Client: A lone tryptophan sits on a strand of the site I am interested in, on RNA binding motif protein 11 from Cyprinidae.

The target sequence, possibly one domain of the protein, is: MYRDLDKTVLVGNIHSCVTEEILFELFLQAGPVDEVRIFRDGPQASYGCVYYKHAEAVPYAVELLNGIWLYGQPIKLQRKTGG

The starting minibinder, 94 residues long, is: SIKEKVKILKNQFRFHLEYVLRYLKNYPEIKKELEELLKMVAKAESVESLSKILEKIEKVVEKMKPLSSEVAETSYKFVKIARRKLKELKEEEQ

Predicted structure:
């Protein structure tokens, strides 16, 4: 499904106990969030996407939230496009 | 423009304080301080007013630390980023 790459944050190293609601609430700190999706491909750490309403939230979200510990495990944030 | 950057930074203050309030609303004294800070942010229109609010946020962050390590961690990062942005905006005004 198409989404604006400038409004998307990739989230890695997500502990299995982390829910989409937990990520949604956490990422609201950087601005309005349209949607959060977590992809669970087995018993290992999951990954996900956060879709922001505004592109300017993305670099701020990465700076603010990268490495925050959730369930003893630091999330890893990346922008969809290098920048 | 400086005005647009102040507006963006003001919103970042609001979003952060709203996050903290959601996690600490069951602590009456902190809740009252956070609600007062949100009112101040709503009225803020300048680098100077946001700088004064940030000083107050820093004092409240120290009270957050024993209550939630996650919220305090995020707040320390917020304060560091906000201080840098305010410094940059102050330099741009000159």
């Amino acid at each position: 499904m198409y989404r604006d790459l400038d409004k998307t944050v990739l989230v890695g190293n997500i502990h299995s106990c982390v829910t989409e609601e937990i990520l949604f609430e956490l990422f609201l700190q950087a601005g309005p969030v349209d949607e959060v999706r977590i992809f669970r491909d087995g018993p290992q750490a999951s990954y996900g996407c956060v879709y922001y309403k505004h592109a300017e939230a993305v670099p701020y979200a990465v700076e603010l939230l990268n490495g925050i510990w959730l369930y003893g495990q630091p999330i890893k944030l990346q922008r969809k496009t290098g920048g | 423009s400086i005005k647009e950057k102040v507006k963006i930074l003001k919103n970042q203050f609001r979003f952060h304080l709203e996050y903290v309030l959601r996690y600490l609303k069951n602590y009456p004294e902190i809740k009252k301080e956070l609600e007062e800070l949100l009112k101040m942010v709503a009225k803020a229109e300048s680098v100077e007013s946001l700088s004064k609010i940030l000083e107050k946020i820093e004092k409240v962050v120290e009270k957050m630390k024993p209550l939630s390590s996650e919220v305090a961690e995020t707040s320390y990062k917020f304060v560091k980023i906000a201080r840098r942005k305010l410094k940059e905006l102050k330099e741009e005004e000159q």

How do they meet?

Consultant: Binder helices 1 and 4 lie against a largely helical patch of the target. All structures and changes in binding here are computed, and none is measured. Each variant is made from the current lead, initially the starting design, and compared with it.

Client: Binder Lys77, in helix 4, rests on target Leu64 and hydrogen-bonds to the backbone of Leu64 and Asn66. Tell me whether K77Q gains or loses affinity.

Consultant: It is predicted to lose a great deal. No reliable pose emerges, but glutamine presumably lacks the reach and charge that suit lysine to backbone carbonyls.

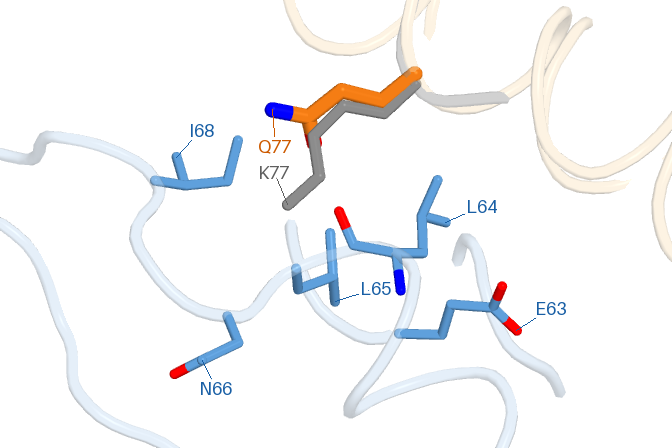
K77Q is laid onto the earlier pose, with the old side chain gray, the new one orange, and target residues including Leu64 and Asn66 blue. The close-ups each come from a single predicted structure, whose polar contacts are dashed; some don't hold up in repeat predictions, and the text doesn't count them.

Client: Binder Ile81, a turn along, lies against target Tyr60, Glu63 and Leu64. What is the expected outcome of I81H?

Consultant: Probably much weaker binding. The variant cannot be placed with confidence; a polar ring may be a poor replacement for a branched hydrocarbon beside Leu64.

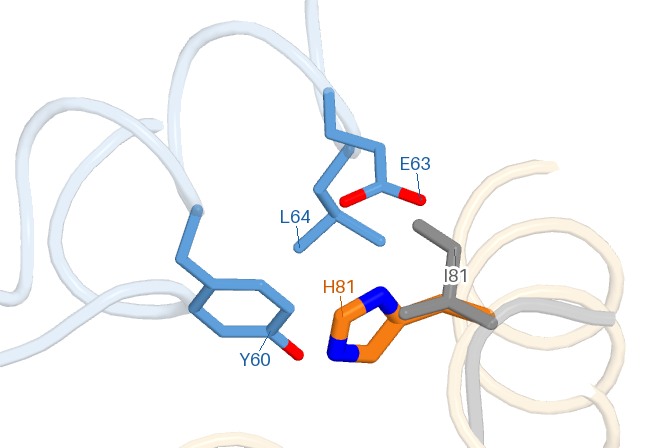
I81H is shown with target Tyr60, Glu63 and Leu64.

Client: In helix 1, binder Phe15 covers target Gln29, Gly31 and Pro32. How does F15Y compare with the current lead?

Consultant: It probably outperforms it by a wide margin, and becomes the current lead. Tyr15 keeps those contacts and adds target Ala30, although binder Glu73 loses touch with target Ile68. The hydroxyl likely extends the ring's coverage where the target helix runs into a loop.

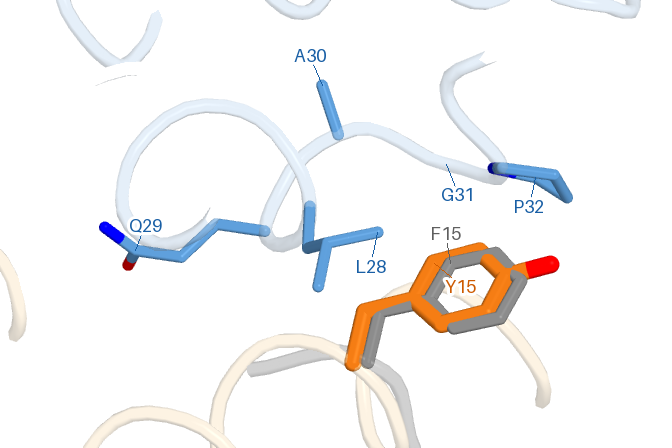
F15Y is shown with target Gln29, Ala30, Gly31 and Pro32.

Client: Binder Arg22, in helix 1, now only grazes target Glu25 and Leu28. Does R22L gain or lose affinity?

Consultant: Neither; predicted affinity is about the same, so arginine stays. Leu22 leans on Glu25, and binder Tyr23 gains a hydrogen bond to that glutamate, apparently for little net benefit.

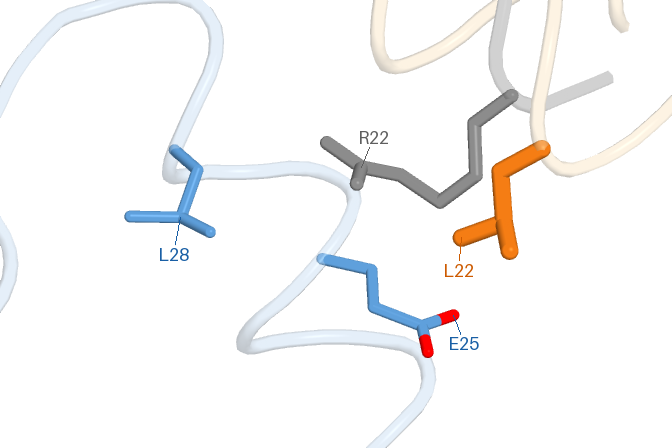
R22L appears beside target Glu25 and Leu28.

Client: Binder Ile81 currently contacts target Glu63 and Leu64. What should I expect from I81E?

Consultant: Binding is expected to fall sharply. Glu81 loses Leu64 and sits against Glu63, so like-charge repulsion and lost hydrophobic packing are the likely causes. New contacts from binder Glu73, Thr74 and Lys77 to target Ile68 do not compensate.

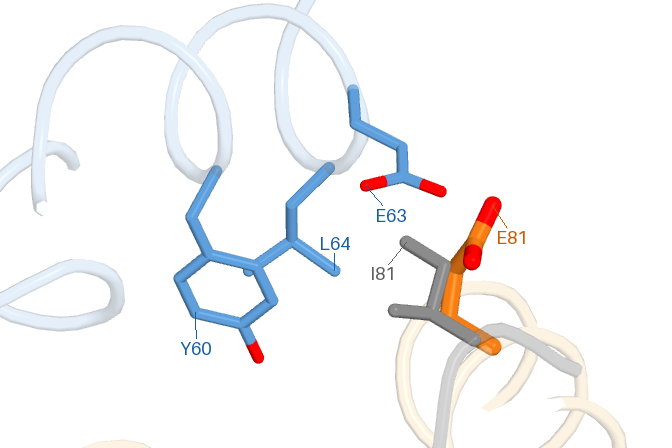
I81E appears with target Tyr60, Glu63 and Leu64.

Client: Binder Phe78, in helix 4, just brushes target Tyr60 and Leu64. Evaluate F78Y against the current lead.

Consultant: It probably falls far short, and its pose is uncertain. Such light contacts do not explain the drop; perhaps the hydroxyl is buried without a partner.

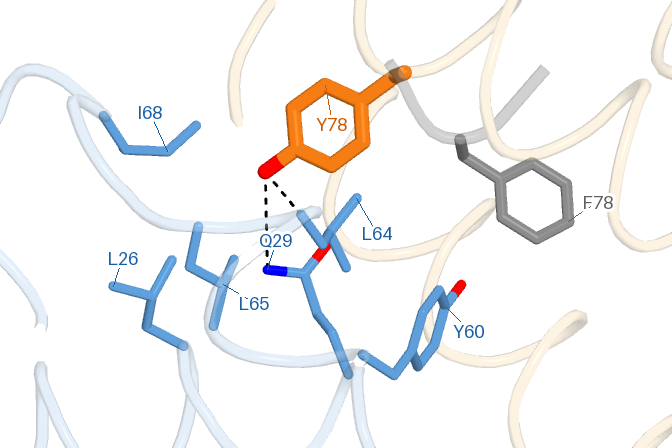
F78Y is drawn with target residues including Gln29, Tyr60 and Leu64.

Client: Binder Tyr23, in helix 1, scarcely reaches target Glu25. Does affinity rise or fall with Y23F?

Consultant: It is predicted to fall. Phe23 makes no lasting target contact. The hydroxyl may offer Glu25 an occasional hydrogen bond, like the one modelled in the R22L variant.

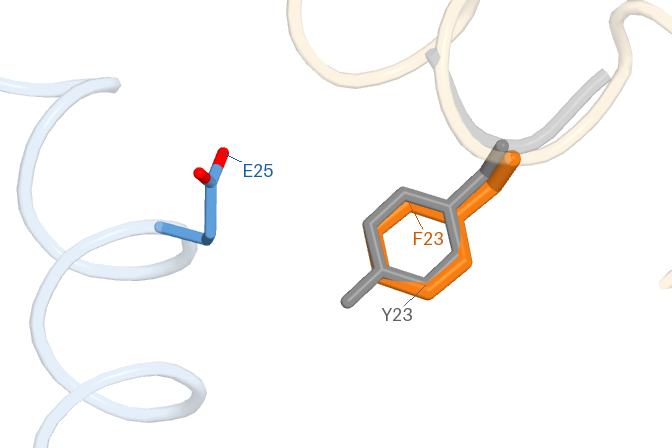
Y23F is shown near target Glu25.

Client: Binder Lys85, in helix 4, has only glancing contact with target Tyr60. What is the outlook for K85W?

Consultant: Greatly diminished binding is predicted, with no dependable pose to explain it. The bulky indole may crowd this edge, or the lost charge may matter.

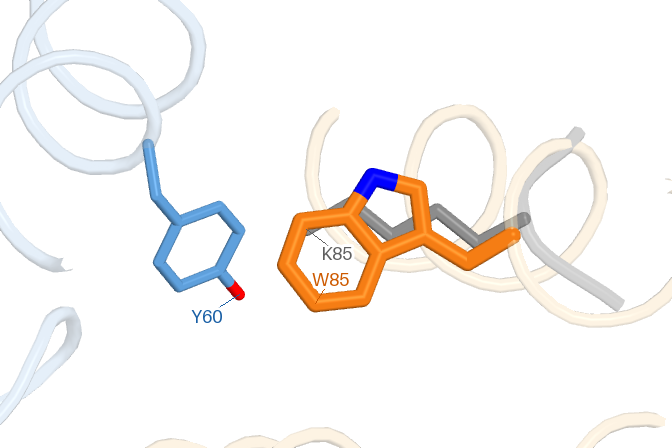
K85W is shown near target Tyr60.

Client: Binder Tyr19, in helix 1, sits against target Leu26 and Gln29. How does Y19F measure up?

Consultant: It probably matches the current lead and is not carried forward. Phe19 touches the same residues, suggesting that the ring does the work.

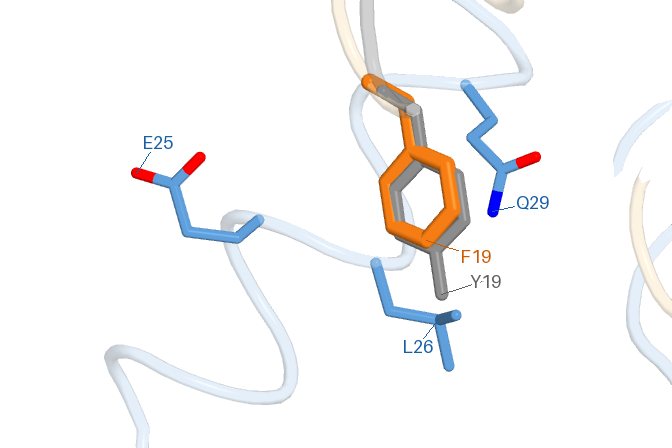
Y19F appears with target Glu25, Leu26 and Gln29.

Client: Binder Glu73, in helix 4, now has no consistent partner on the target. Tell me whether E73Q gains or loses affinity.

Consultant: It gains predicted affinity and becomes the current lead, keeping F15Y. Gln73 lies against target Ile68 and Trp69, the lone tryptophan, and hydrogen-bonds to the Trp69 backbone. Binder Thr74 also picks up target Gln29 and Ile68. A neutral amide can both donate and accept hydrogen bonds, which likely suits this strand better than a carboxylate.

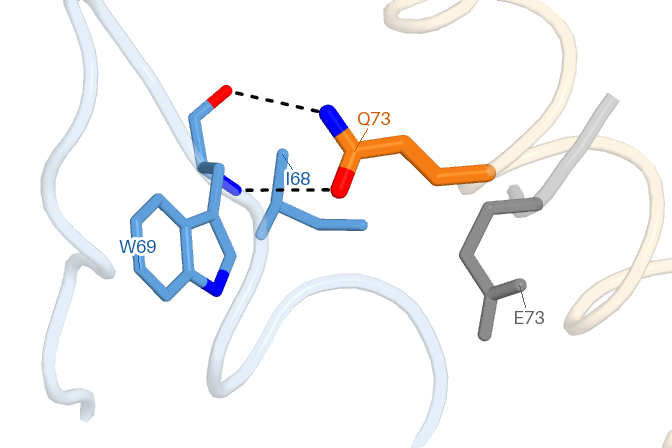
E73Q is drawn with target Ile68 and Trp69.

Client: Binder Tyr76, also in helix 4, holds no regular target contact. What is expected of Y76E?

Consultant: Probably unchanged binding, so tyrosine stays. Glu76 finds no partner either, suggesting that this position contributes little to the interface.

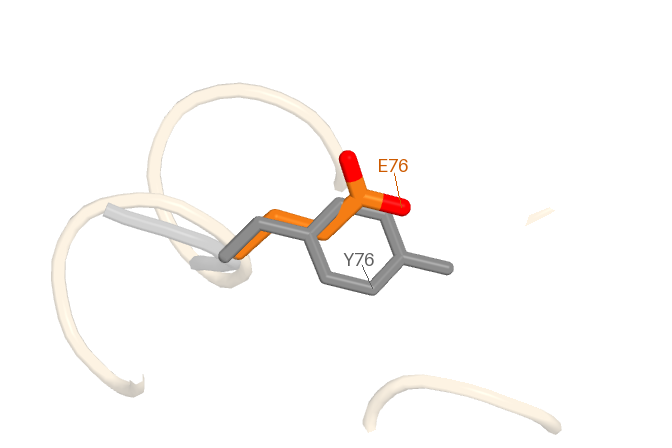
Y76E is shown with no target residue close enough to draw.

Client: Binder Glu70, earlier in that helix, also lacks a stable contact. How does E70L compare?

Consultant: It probably outperforms the current lead, and takes its place with F15Y and E73Q retained. The binder's new Leu70 meets the target's own Leu70, likely extending the hydrophobic interface where a charged side chain offers little.

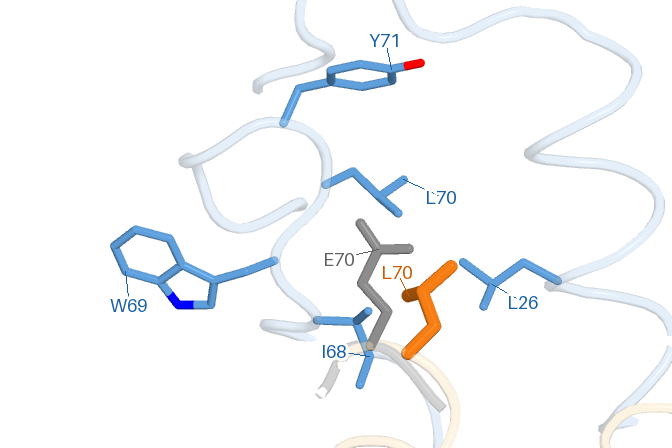
E70L appears with target Leu26 and Ile68 through Tyr71.

Client: Binder Gln73 touches target Ile68 and Trp69 and bonds to the latter's backbone. Does Q73Y gain or lose affinity?

Consultant: It is computed to lose affinity. Tyr73 keeps only Ile68, and binder Thr74 lets go of target Gln29. The ring apparently cannot replace the amide's backbone hydrogen bond.

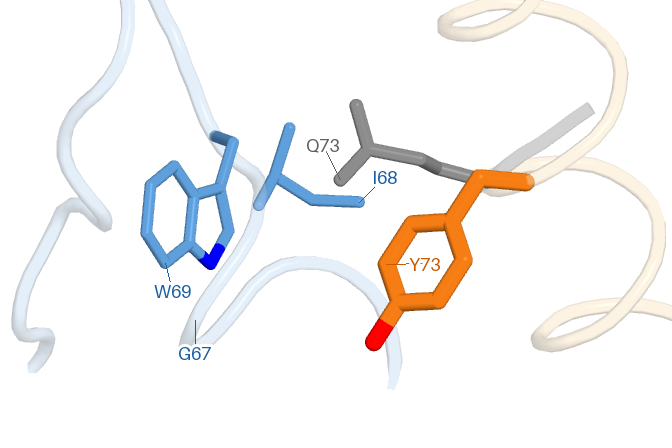
Q73Y is shown with target Gly67, Ile68 and Trp69.

Client: In the current lead, binder Tyr19 contacts target Glu25 as well as Leu26 and Gln29. What is the expected outcome of Y19F in this setting?

Consultant: Probably about the same binding, and tyrosine remains. Phe19 preserves all those contacts, so the hydroxyl again looks dispensable.

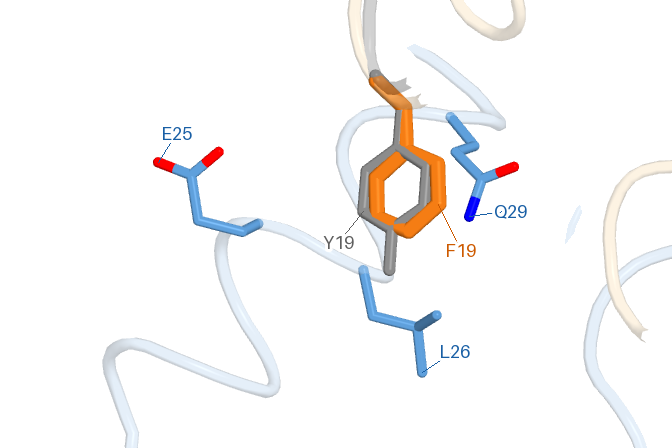
Y19F is drawn beside target Glu25, Leu26 and Gln29.

Client: Binder Arg22 now forms a salt bridge with target Glu25. Evaluate R22V.

Consultant: It probably performs on a par with the current lead, which stands. Val22 has no persistent target contact. The bridge may be worth little because water competes for both charges.

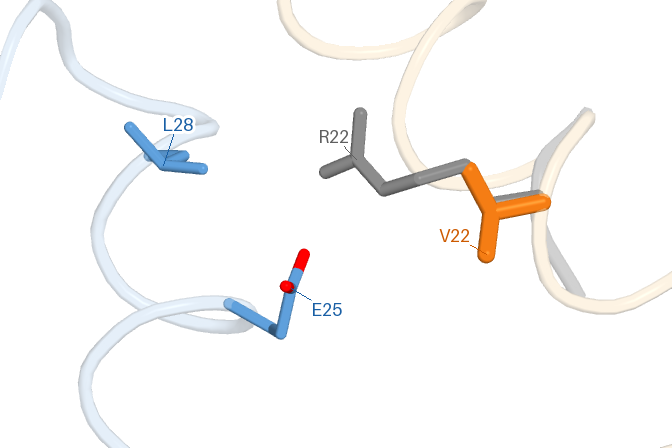
R22V is shown with target Glu25 and Leu28.

Client: R22T replaces that same bridging arginine with a small polar residue. Does affinity go up or down?

Consultant: Neither, to any clear degree in the prediction, and arginine is kept. Thr22 also makes no regular contact, which supports reading this position as tolerant.

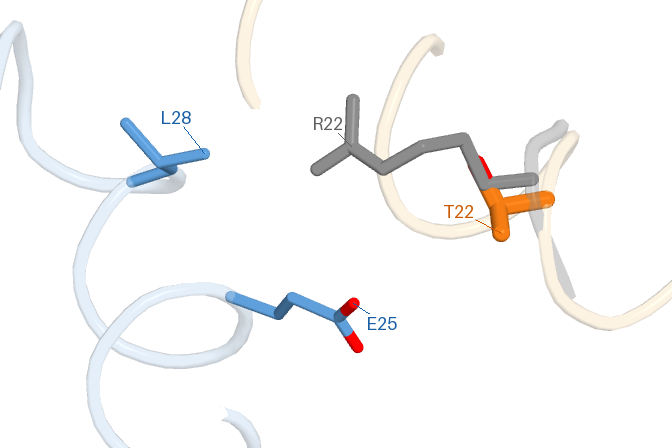
R22T appears near target Glu25 and Leu28.

Client: Binder Gln73 still engages target Ile68 and Trp69, backbone bond included. What should I expect from Q73F?

Consultant: Diminished binding is expected, so glutamine stays. Phe73 touches only Ile68, and binder Thr74 again loses target Gln29. Both aromatic variants give up Trp69, suggesting that the hydrogen bond matters more here than bulk.

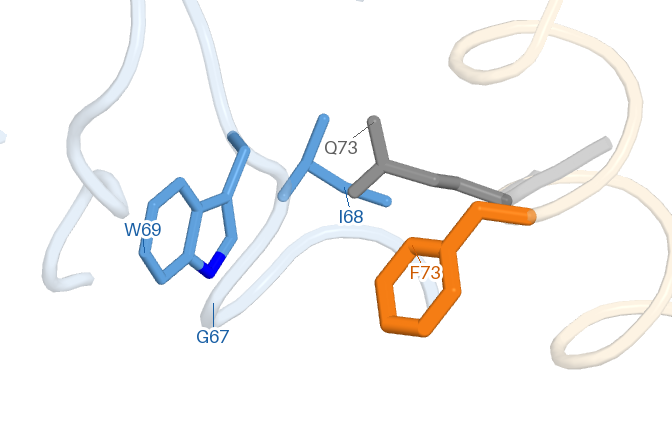
Q73F is drawn with target Gly67, Ile68 and Trp69.

Client: Which design ranks best overall?

Consultant: The one carrying F15Y, E70L and E73Q. It is predicted to bind far better than the start, with a confidently modelled interface.

Its sequence is: SIKEKVKILKNQFRYHLEYVLRYLKNYPEIKKELEELLKMVAKAESVESLSKILEKIEKVVEKMKPLSSLVAQTSYKFVKIARRKLKELKEEEQ

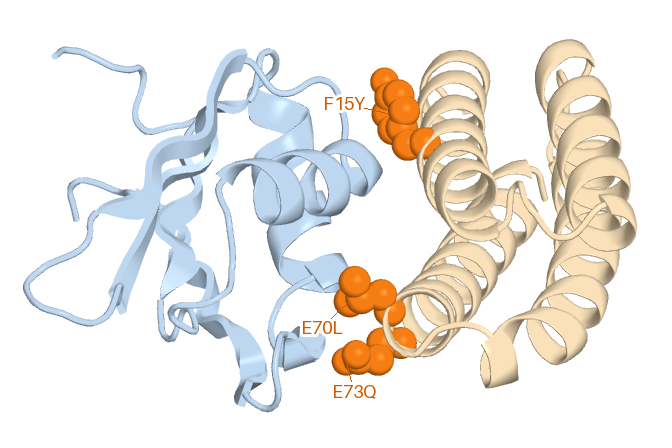
The final complex shows the target in pale blue and the binder in pale orange, with the side chains changed by F15Y, E70L and E73Q as orange spheres.

Client: What does this target want from a binder?

Consultant: On helix 4, the predictions favor polar side chains that reach the target's backbone, flanked by aliphatic ones. Binder Lys77 bonds to the backbone of target Glu63, Leu64 and Asn66, and binder Gln73 to that of target Trp69. On either side, binder Leu70 covers target Leu70 and binder Ile81 covers target Leu64.

On helix 1, they favor tyrosine at 15 against target Gln29 through Pro32, either tyrosine or phenylalanine at 19, and tyrosine over phenylalanine at 23. Binder positions 22 and 76 tolerate the mutations tried.

Other contacts are modelled but untested by mutation: binder Gln12 with target Tyr60, binder His16 and Thr74 with target Gln29, and binder Arg84 in a salt bridge with target Glu63.

The predictions disfavor glutamate or an aromatic ring at binder position 73. They weigh most heavily against glutamine at 77, histidine or glutamate at 81, tyrosine at 78 and tryptophan at 85, even though the original residues at those last two positions hardly touch the target.